Interviewer: The starting design is a nanobody against a VOC domain-containing protein from Actinomycetota.

The target sequence is: MTVQHVLAVVPVSDLENAREWYSRLFDRDPDNNPMPTLVEWQVLAGAWVQVFVDPERAGYAQVNLAVDDLDAAVADVAGRGVEVGETADANKGVRLAPIADPDGNVITLIGGFRPVYDEGR

The starting nanobody is: QVQLVESGGGLVQPGGSLRLSCAASGFTFGFYIMNWYRQVPGQGLEWVTSIGLVGKARYADSVKGRFTVSRDNPKSTVSLQMNSLKPEDTGVYYCMALLNAYFGLGHWGQGTQVTVSS

Here is the predicted structure of the unmutated complex.
């Protein structure tokens, strides 16, 4: 199996409302609108956040976005008028800043994420 | 000083009603998915219901139509209205707040006993 893309689906109840909110979060318009019920942003090469109308599932999605400088990312997002929750500490220096969309889906900014965690080496 | 404190448990006859409450303190309540779990003696924990940040509820099939979960974000409380109670609903009911499952960030209450018996 050769995976070429990963697409995270965020279910929402109202596409126009979510489109405006996520455009503010990402500070740009959607990269694609392939269907009347779907908009999407490429958040890095081969990785996408899809905002799709699915009222039954809306409000329970969680997406973690690992960033290089959490404090700067939080300040940037907050400066665009998006409320960011209190930063929580996790194990091994990982920090989490939660963001809730209009349906209550949670987009969490992650600081200190590493693809490999040493056991003290 | 994170706390979740459940209340409202007790003894009730089959077909009766109870309302459980969970009061939260020491964390930003509005960013947590709130959950109710129950422990039946001699069995594992059973998921009962969840309520999302903006009030969308989900229920286990065994309680759907009989139980109603609600939250009050300004008051940092979650409530569980339990109607048409059955003996199999007997157990210790726990409030649980979940911020992020992948990093194990969540909080548990101490539980409240619900007993449904003739």
């Amino acid at each position: 199996m050769t995976v070429q893309h990963v697409l995270a689906v965020v279910p929402v109840s109202d596409l126009e409302n979510a489109r405006e909110w996520y455009s503010r979060l990402f500070d740009r318009d959607p990269d694609n609108n392939p269907m009347p019920t779907l908009v999407e942003w490429q958040v890095l090469a081969g990785a996408w956040v899809q905002v799709f109308v699915d009222p039954e599932r809306a409000g329970y999605a969680q997406v973690n976005l690992a960033v290089d400088d959490l404090d700067a990312a939080v300040a940037d997002v907050a400066g665009r008028g998006v409320e960011v929750g209190e930063t929580a500490d996790a194990n091994k220096g990982v920090r989490l800043a939660p963001i809730a969309d209009p349906d209550g889906n949670v987009i969490t900014l992650i600081g200190g994420f590493r693809p490999v965690y040493d056991e003290g080496r | 000083q994170v706390q979740l404190v459940e209340s409202g448990g007790g003894l009730v006859q089959p077909g009766g009603s109870l309302r459980l409450s969970c009061a939260a303190s020491g964390f930003t309540f509005g960013f947590y998915i709130m959950n109710w779990y129950r422990q039946v003696p001699g069995q594992g924990l059973e998921w009962v219901t969840s309520i999302g940040l903006v009030g969308k509820a989900r229920y286990a099939d065994s309680v759907k139509g009989r139980f109603t979960v609600s939250r009050d974000n300004p008051k940092s409380t979650v409530s569980l209205q339990m109607n048409s109670l059955k003996p199999e609903d007997t157990g210790v009911y726990y409030c649980m707040a979940l911020l992020n499952a992948y990093f194990g960030l969540g909080h548990w209450g101490q539980g409240t006993q619900v007993t449904v018996s003739s």

How does it sit?

Designer: All three binding loops take part. In CDR1, F31 lies against target E83, G85, P98, I99 and A100. CDR2 runs alongside the target loop carrying Y60, hydrogen-bonding through its backbone. In CDR3, N100 bonds to target N64, while F103 covers a hydrophobic strand surface at target A90, V94, L96 and I110. Numbering is sequential along each chain, with no antibody scheme. All structures and binding changes here are predictions, not measurements.

Interviewer: Should F31M with N100S and F103S be considered a gain-of-binding variant?

Designer: No, predicted binding falls sharply. The edits remove two aromatic rings from the interface and shorten the side chain that reaches target N64. No reliable pose emerges, and the loss cannot be assigned to any one edit.

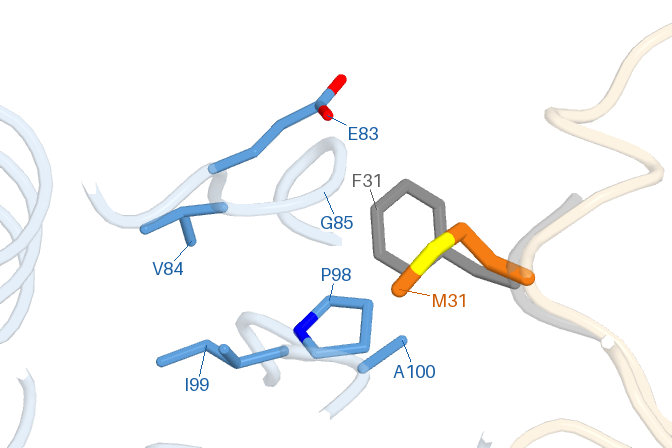
F31M, old side chain gray and new orange, with target E83, G85, P98 and I99 in blue. Only one of the repeated predictions is pictured each time, with dashes for its possible hydrogen bonds; the text follows the consensus of the predictions, so the two can differ.

Interviewer: What does F31P do to binding?

Designer: It greatly weakens predicted binding and leaves the pose uncertain. Proline probably cannot cover the surface around target P98 as phenylalanine does, and its rigid backbone may distort CDR1.

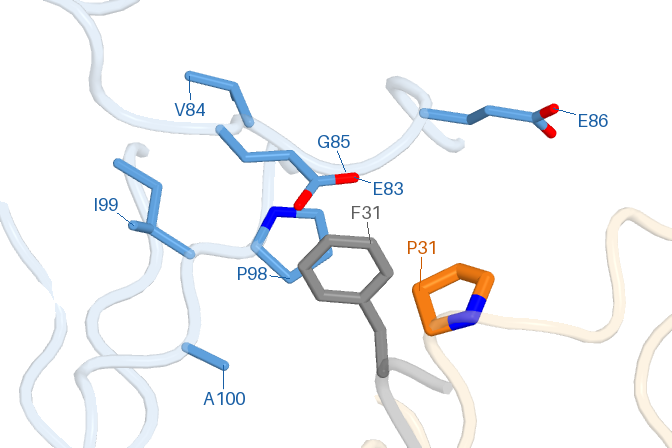
F31P beside target E83, G85, P98 and I99.

Interviewer: Is I51L affinity-enhancing, affinity-reducing or affinity-neutral?

Designer: Strongly affinity-reducing, in the prediction. Binder I51 only grazes target Y60, and leucine gives no dependable pose, so contacts do not explain it. Isoleucine may support the shape of CDR2 from within.

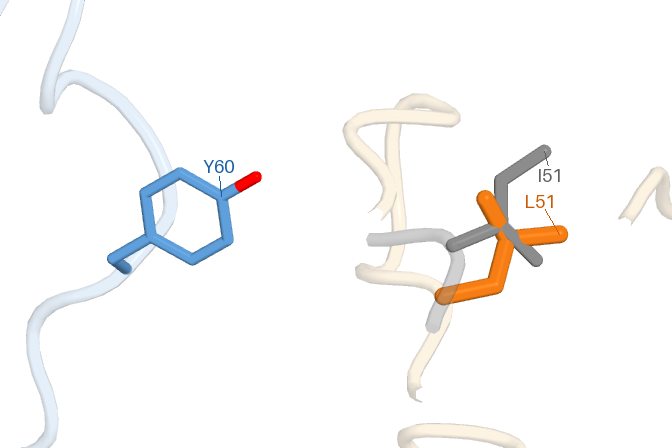
I51L beside target Y60.

Interviewer: Does K56Y count as a gain of binding?

Designer: No, modelled binding is about the same. The CDR2 lysine's hydrogen bonds to the backbone of target P55, E56 and A58 disappear, while tyrosine rests against target A58, G59 and D103 and bonds to the last. The exchange seems even, and K56 stays.

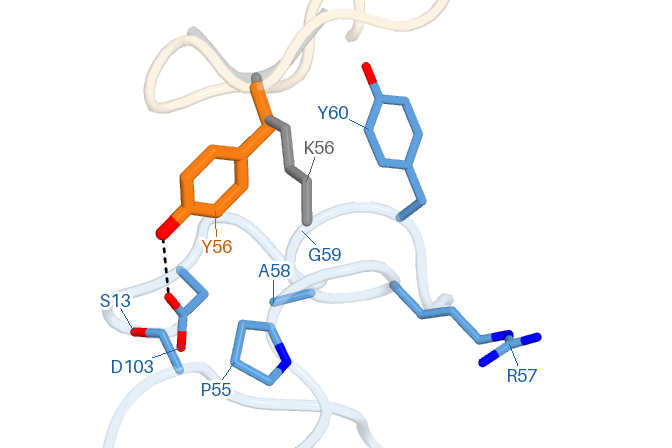
K56Y among target P55, A58, G59, Y60 and D103.

Interviewer: What do V54T and L105V do together?

Designer: They weaken predicted binding. Binder T54 trades packing against target D103 for a bond to its backbone, and V105 keeps leucine's partners, target A90 and L96. Binder S50 and G52 lose their backbone bonds to target Y60, and K56 loses its bond to target E56. A loosened CDR2 may be responsible, though neither edit is isolated.

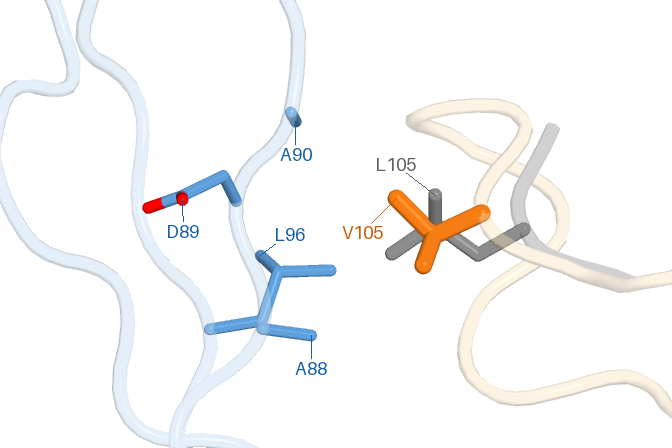
L105V beside target A90 and L96.

Interviewer: How would you categorise T28D?

Designer: Affinity-enhancing, as computed, and it becomes the current lead. Threonine in CDR1 hardly reaches target E86, whereas aspartate rests against it and hydrogen-bonds to its backbone. That bond apparently outweighs the cost of bringing two negative charges together.

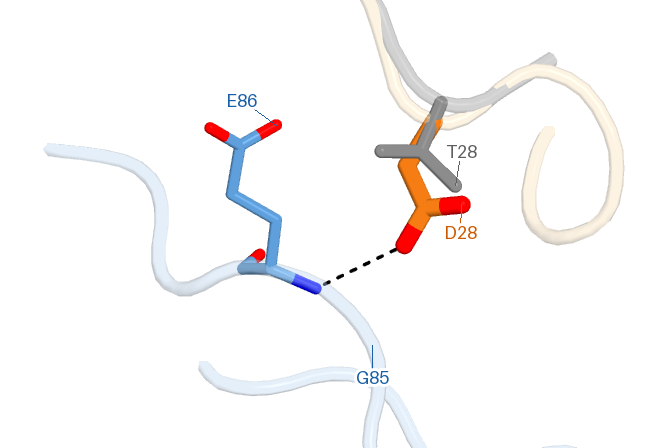
T28D beside target G85 and E86.

Interviewer: Should G52N be considered a gain-of-binding variant?

Designer: Yes, it gains predicted binding and joins the current lead. Glycine offers only a backbone bond to target Y60. Asparagine keeps that, leans against the tyrosine and bonds to the backbones of target G59 and D103, plausibly tying CDR2 to two target loops at once.

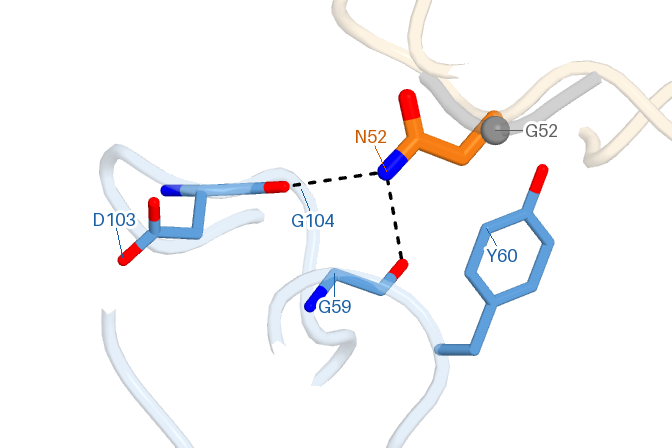
G52N among target G59, Y60, D103 and G104.

Interviewer: What does R58V do to binding?

Designer: It weakens modelled binding. Both side chains at this CDR2 position touch target Y60, so the contacts give no clear reason. Arginine's longer chain may cover the ring better.

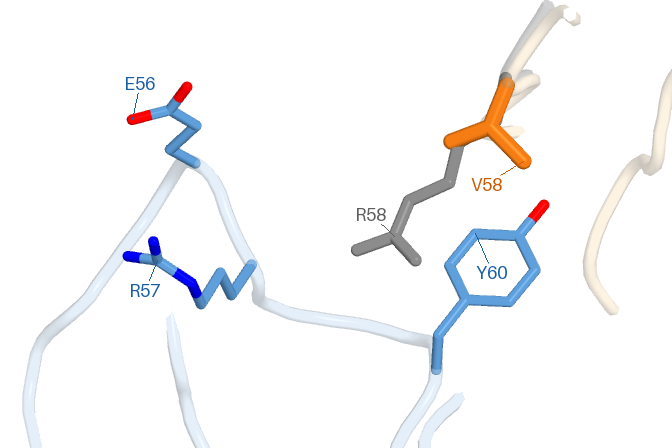
R58V beside target E56, R57 and Y60.

Interviewer: Categorise G30K, L99M and L105V together.

Designer: Affinity-enhancing in the prediction, and all three enter the current lead. In CDR1, K30 forms a salt bridge with target E83 where glycine has no lasting contact. In CDR3, flexible M99 reaches target L96 as well as P98, and V105 stays against target L96. Binder F103 also shifts from target A90 to F113. No single edit can take the credit.

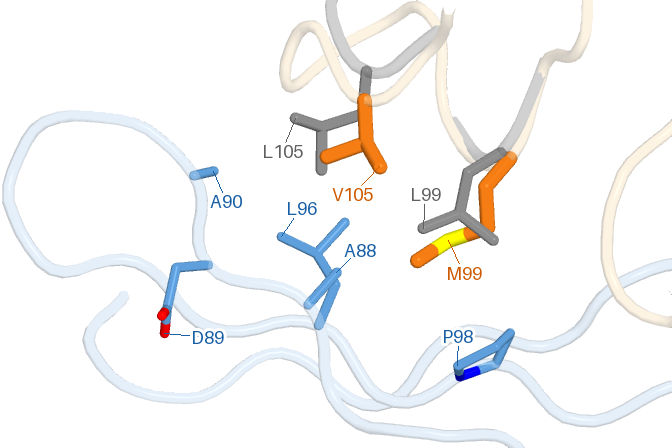
L105V and L99M beside target A90, L96 and P98.

Interviewer: Is K30S a gain-of-binding variant?

Designer: No, it is predicted to be neutral, so K30 stays. Serine gives up the salt bridge to target E83 at no evident cost, suggesting that the previous gain owes more to the CDR3 edits.

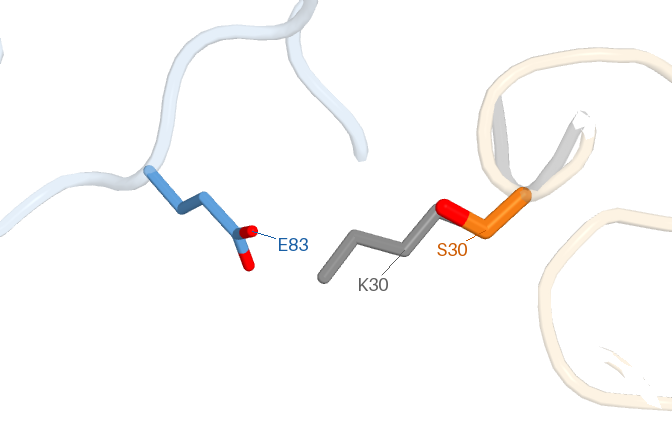
K30S beside target E83.

Interviewer: What happens to binding with F31L?

Designer: It is expected to weaken severely. Leucine keeps target G85 and P98 but loses E83 and V84, and binder D28 loses its hold on target E86. Hydrophobicity alone seems insufficient where a broad ring spans the surface.

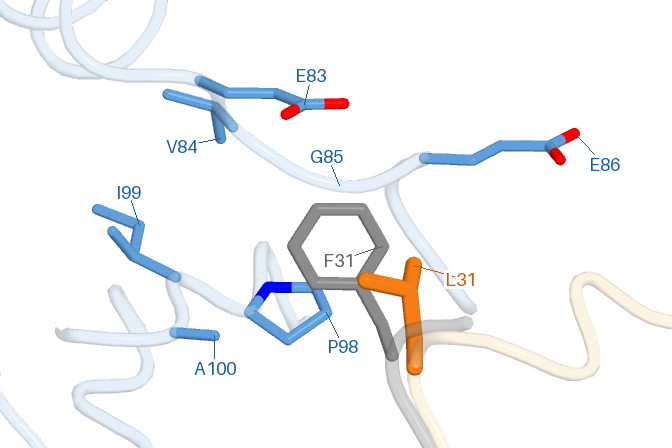
F31L among target E83, V84, G85, E86 and P98.

Interviewer: Which category fits L53Y with F103L?

Designer: Affinity-reducing, as modelled. In CDR2, Y53 exchanges target V106 for G104. In CDR3, the smaller L103 keeps target V94 and picks up A90, but loses L96, I110 and F113. Poorer hydrophobic coverage is a plausible cause, though either edit could contribute.

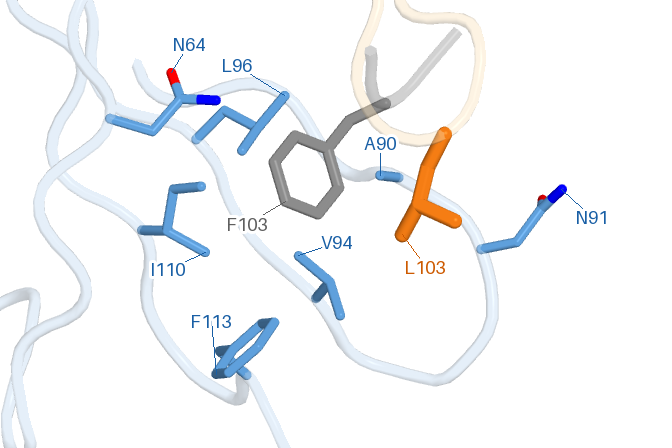
F103L among target A90, V94, L96, I110 and F113.

Interviewer: Should I51W be considered a gain?

Designer: No, predicted binding drops steeply. The faint contact with target Y60 goes, as does binder K56's bond to the backbone of target E56. These are small changes for such a loss. Since leucine also fares badly, CDR2 probably depends on isoleucine's particular shape.

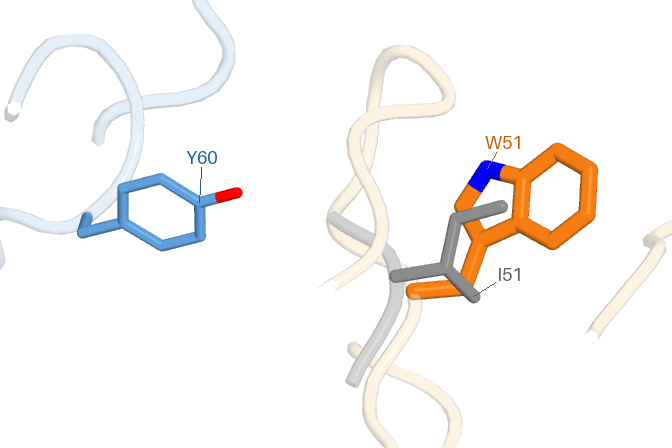
I51W beside target Y60.

Interviewer: What do A101R and Y102T do to binding?

Designer: They strengthen computed binding, and both join the current lead. In CDR3, T102 replaces tyrosine's packing against target Q62 with a hydrogen bond to target N64. Binder R101 only brushes target Q62, where alanine makes no stable contact. A close approach of like charges between binder D28 and target E86 also disappears. The new bond may help, but neither edit is tested alone.

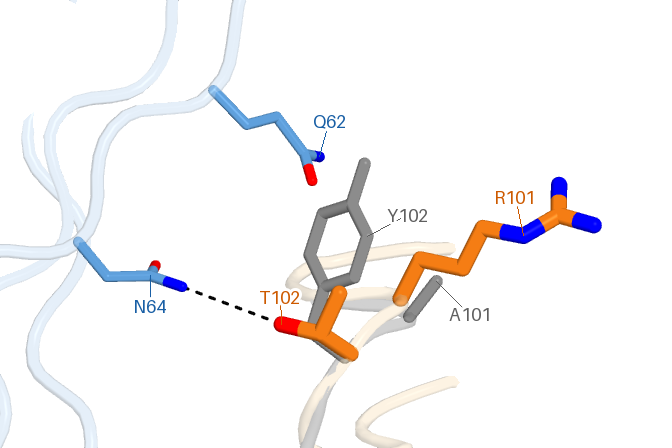
Y102T and A101R beside target Q62 and N64.

Interviewer: Categorise D28T with R101Y.

Designer: Predicted to be affinity-reducing. Binder Y101 settles against target Q62, while T28 still bonds to target E86 but loses the backbone bond and packing. That fits aspartate's earlier advantage, although the tyrosine may share the blame.

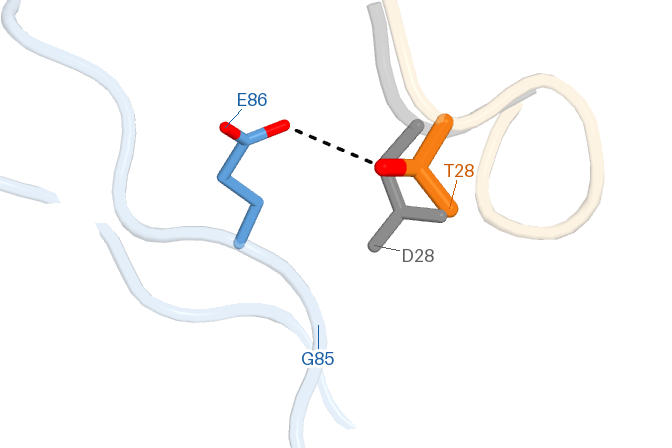
D28T beside target G85 and E86.

Interviewer: Is F27Y with F103R a gain-of-binding variant?

Designer: No, it loses modelled binding. Either ring at binder position 27 only skims target E86. Binder R103 bonds to target Y117 but leaves target I110 and F113. A charge probably suits this hydrophobic patch poorly, though the edits are not separated.

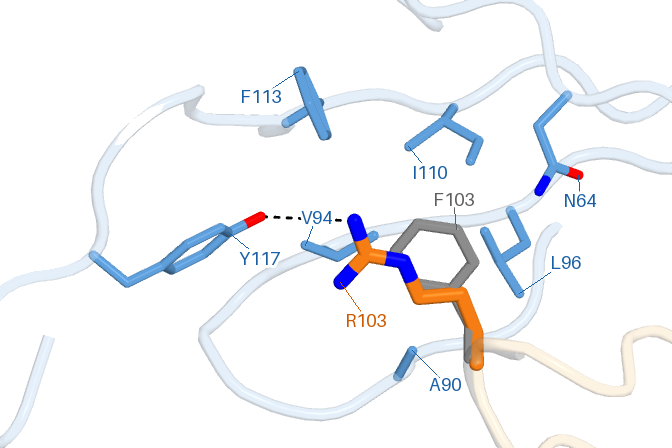
F103R among target V94, L96, I110, F113 and Y117.

Interviewer: What does D28Q do?

Designer: Nothing notable; predicted binding holds steady, and D28 stays. Glutamine keeps both the packing and the bond to the backbone of target E86, suggesting that these matter more than charge.

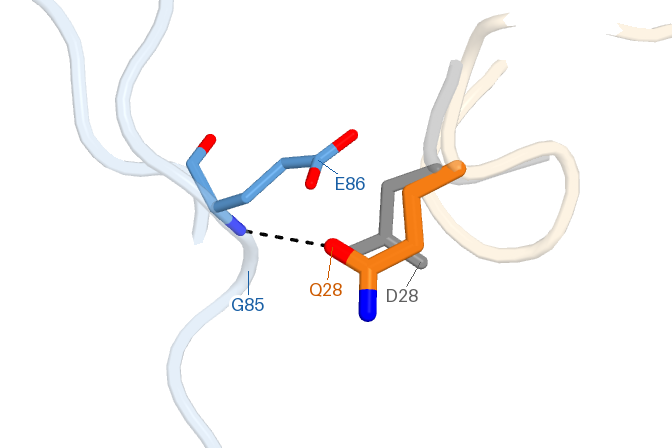
D28Q beside target G85 and E86.

Interviewer: Which design is best overall?

Designer: The one carrying T28D, G30K, G52N, L99M, A101R, Y102T and L105V. It is predicted to bind far better than the start, with a confidently modelled interface.

The final nanobody is: QVQLVESGGGLVQPGGSLRLSCAASGFDFKFYIMNWYRQVPGQGLEWVTSINLVGKARYADSVKGRFTVSRDNPKSTVSLQMNSLKPEDTGVYYCMALMNRTFGVGHWGQGTQVTVSS

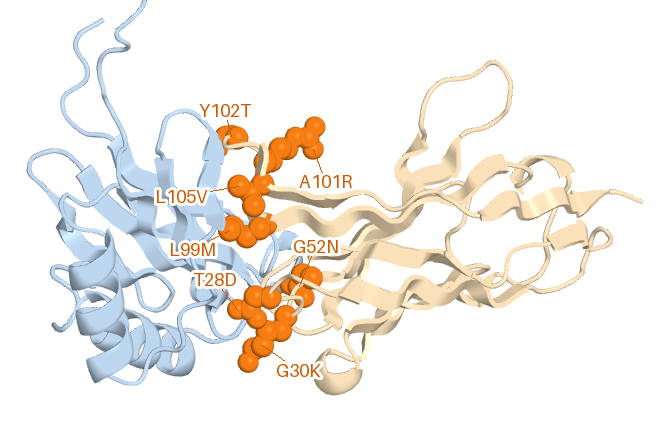
The final complex, target pale blue and binder pale orange, with side chains that differ from the start as orange spheres.

Interviewer: What does this target want from a binder?

Designer: The predictions favor phenylalanine at binder position 31, across target E83 to G85 and P98, and probably at 103, over target V94, L96 and I110. In CDR2 they favor I51, N52 and R58, with the backbone bonds to target Y60 intact. Binder position 28 suits aspartate or glutamine reaching the backbone of target E86. With less certainty, CDR3 suits hydrophobic M99 and V105 by target L96, and small polar N100 and T102 by target N64. Binder positions 30 and 56 tolerate some change. The predictions argue against removing either anchoring ring, shortening R58 to valine or replacing I51, however little of the target it touches.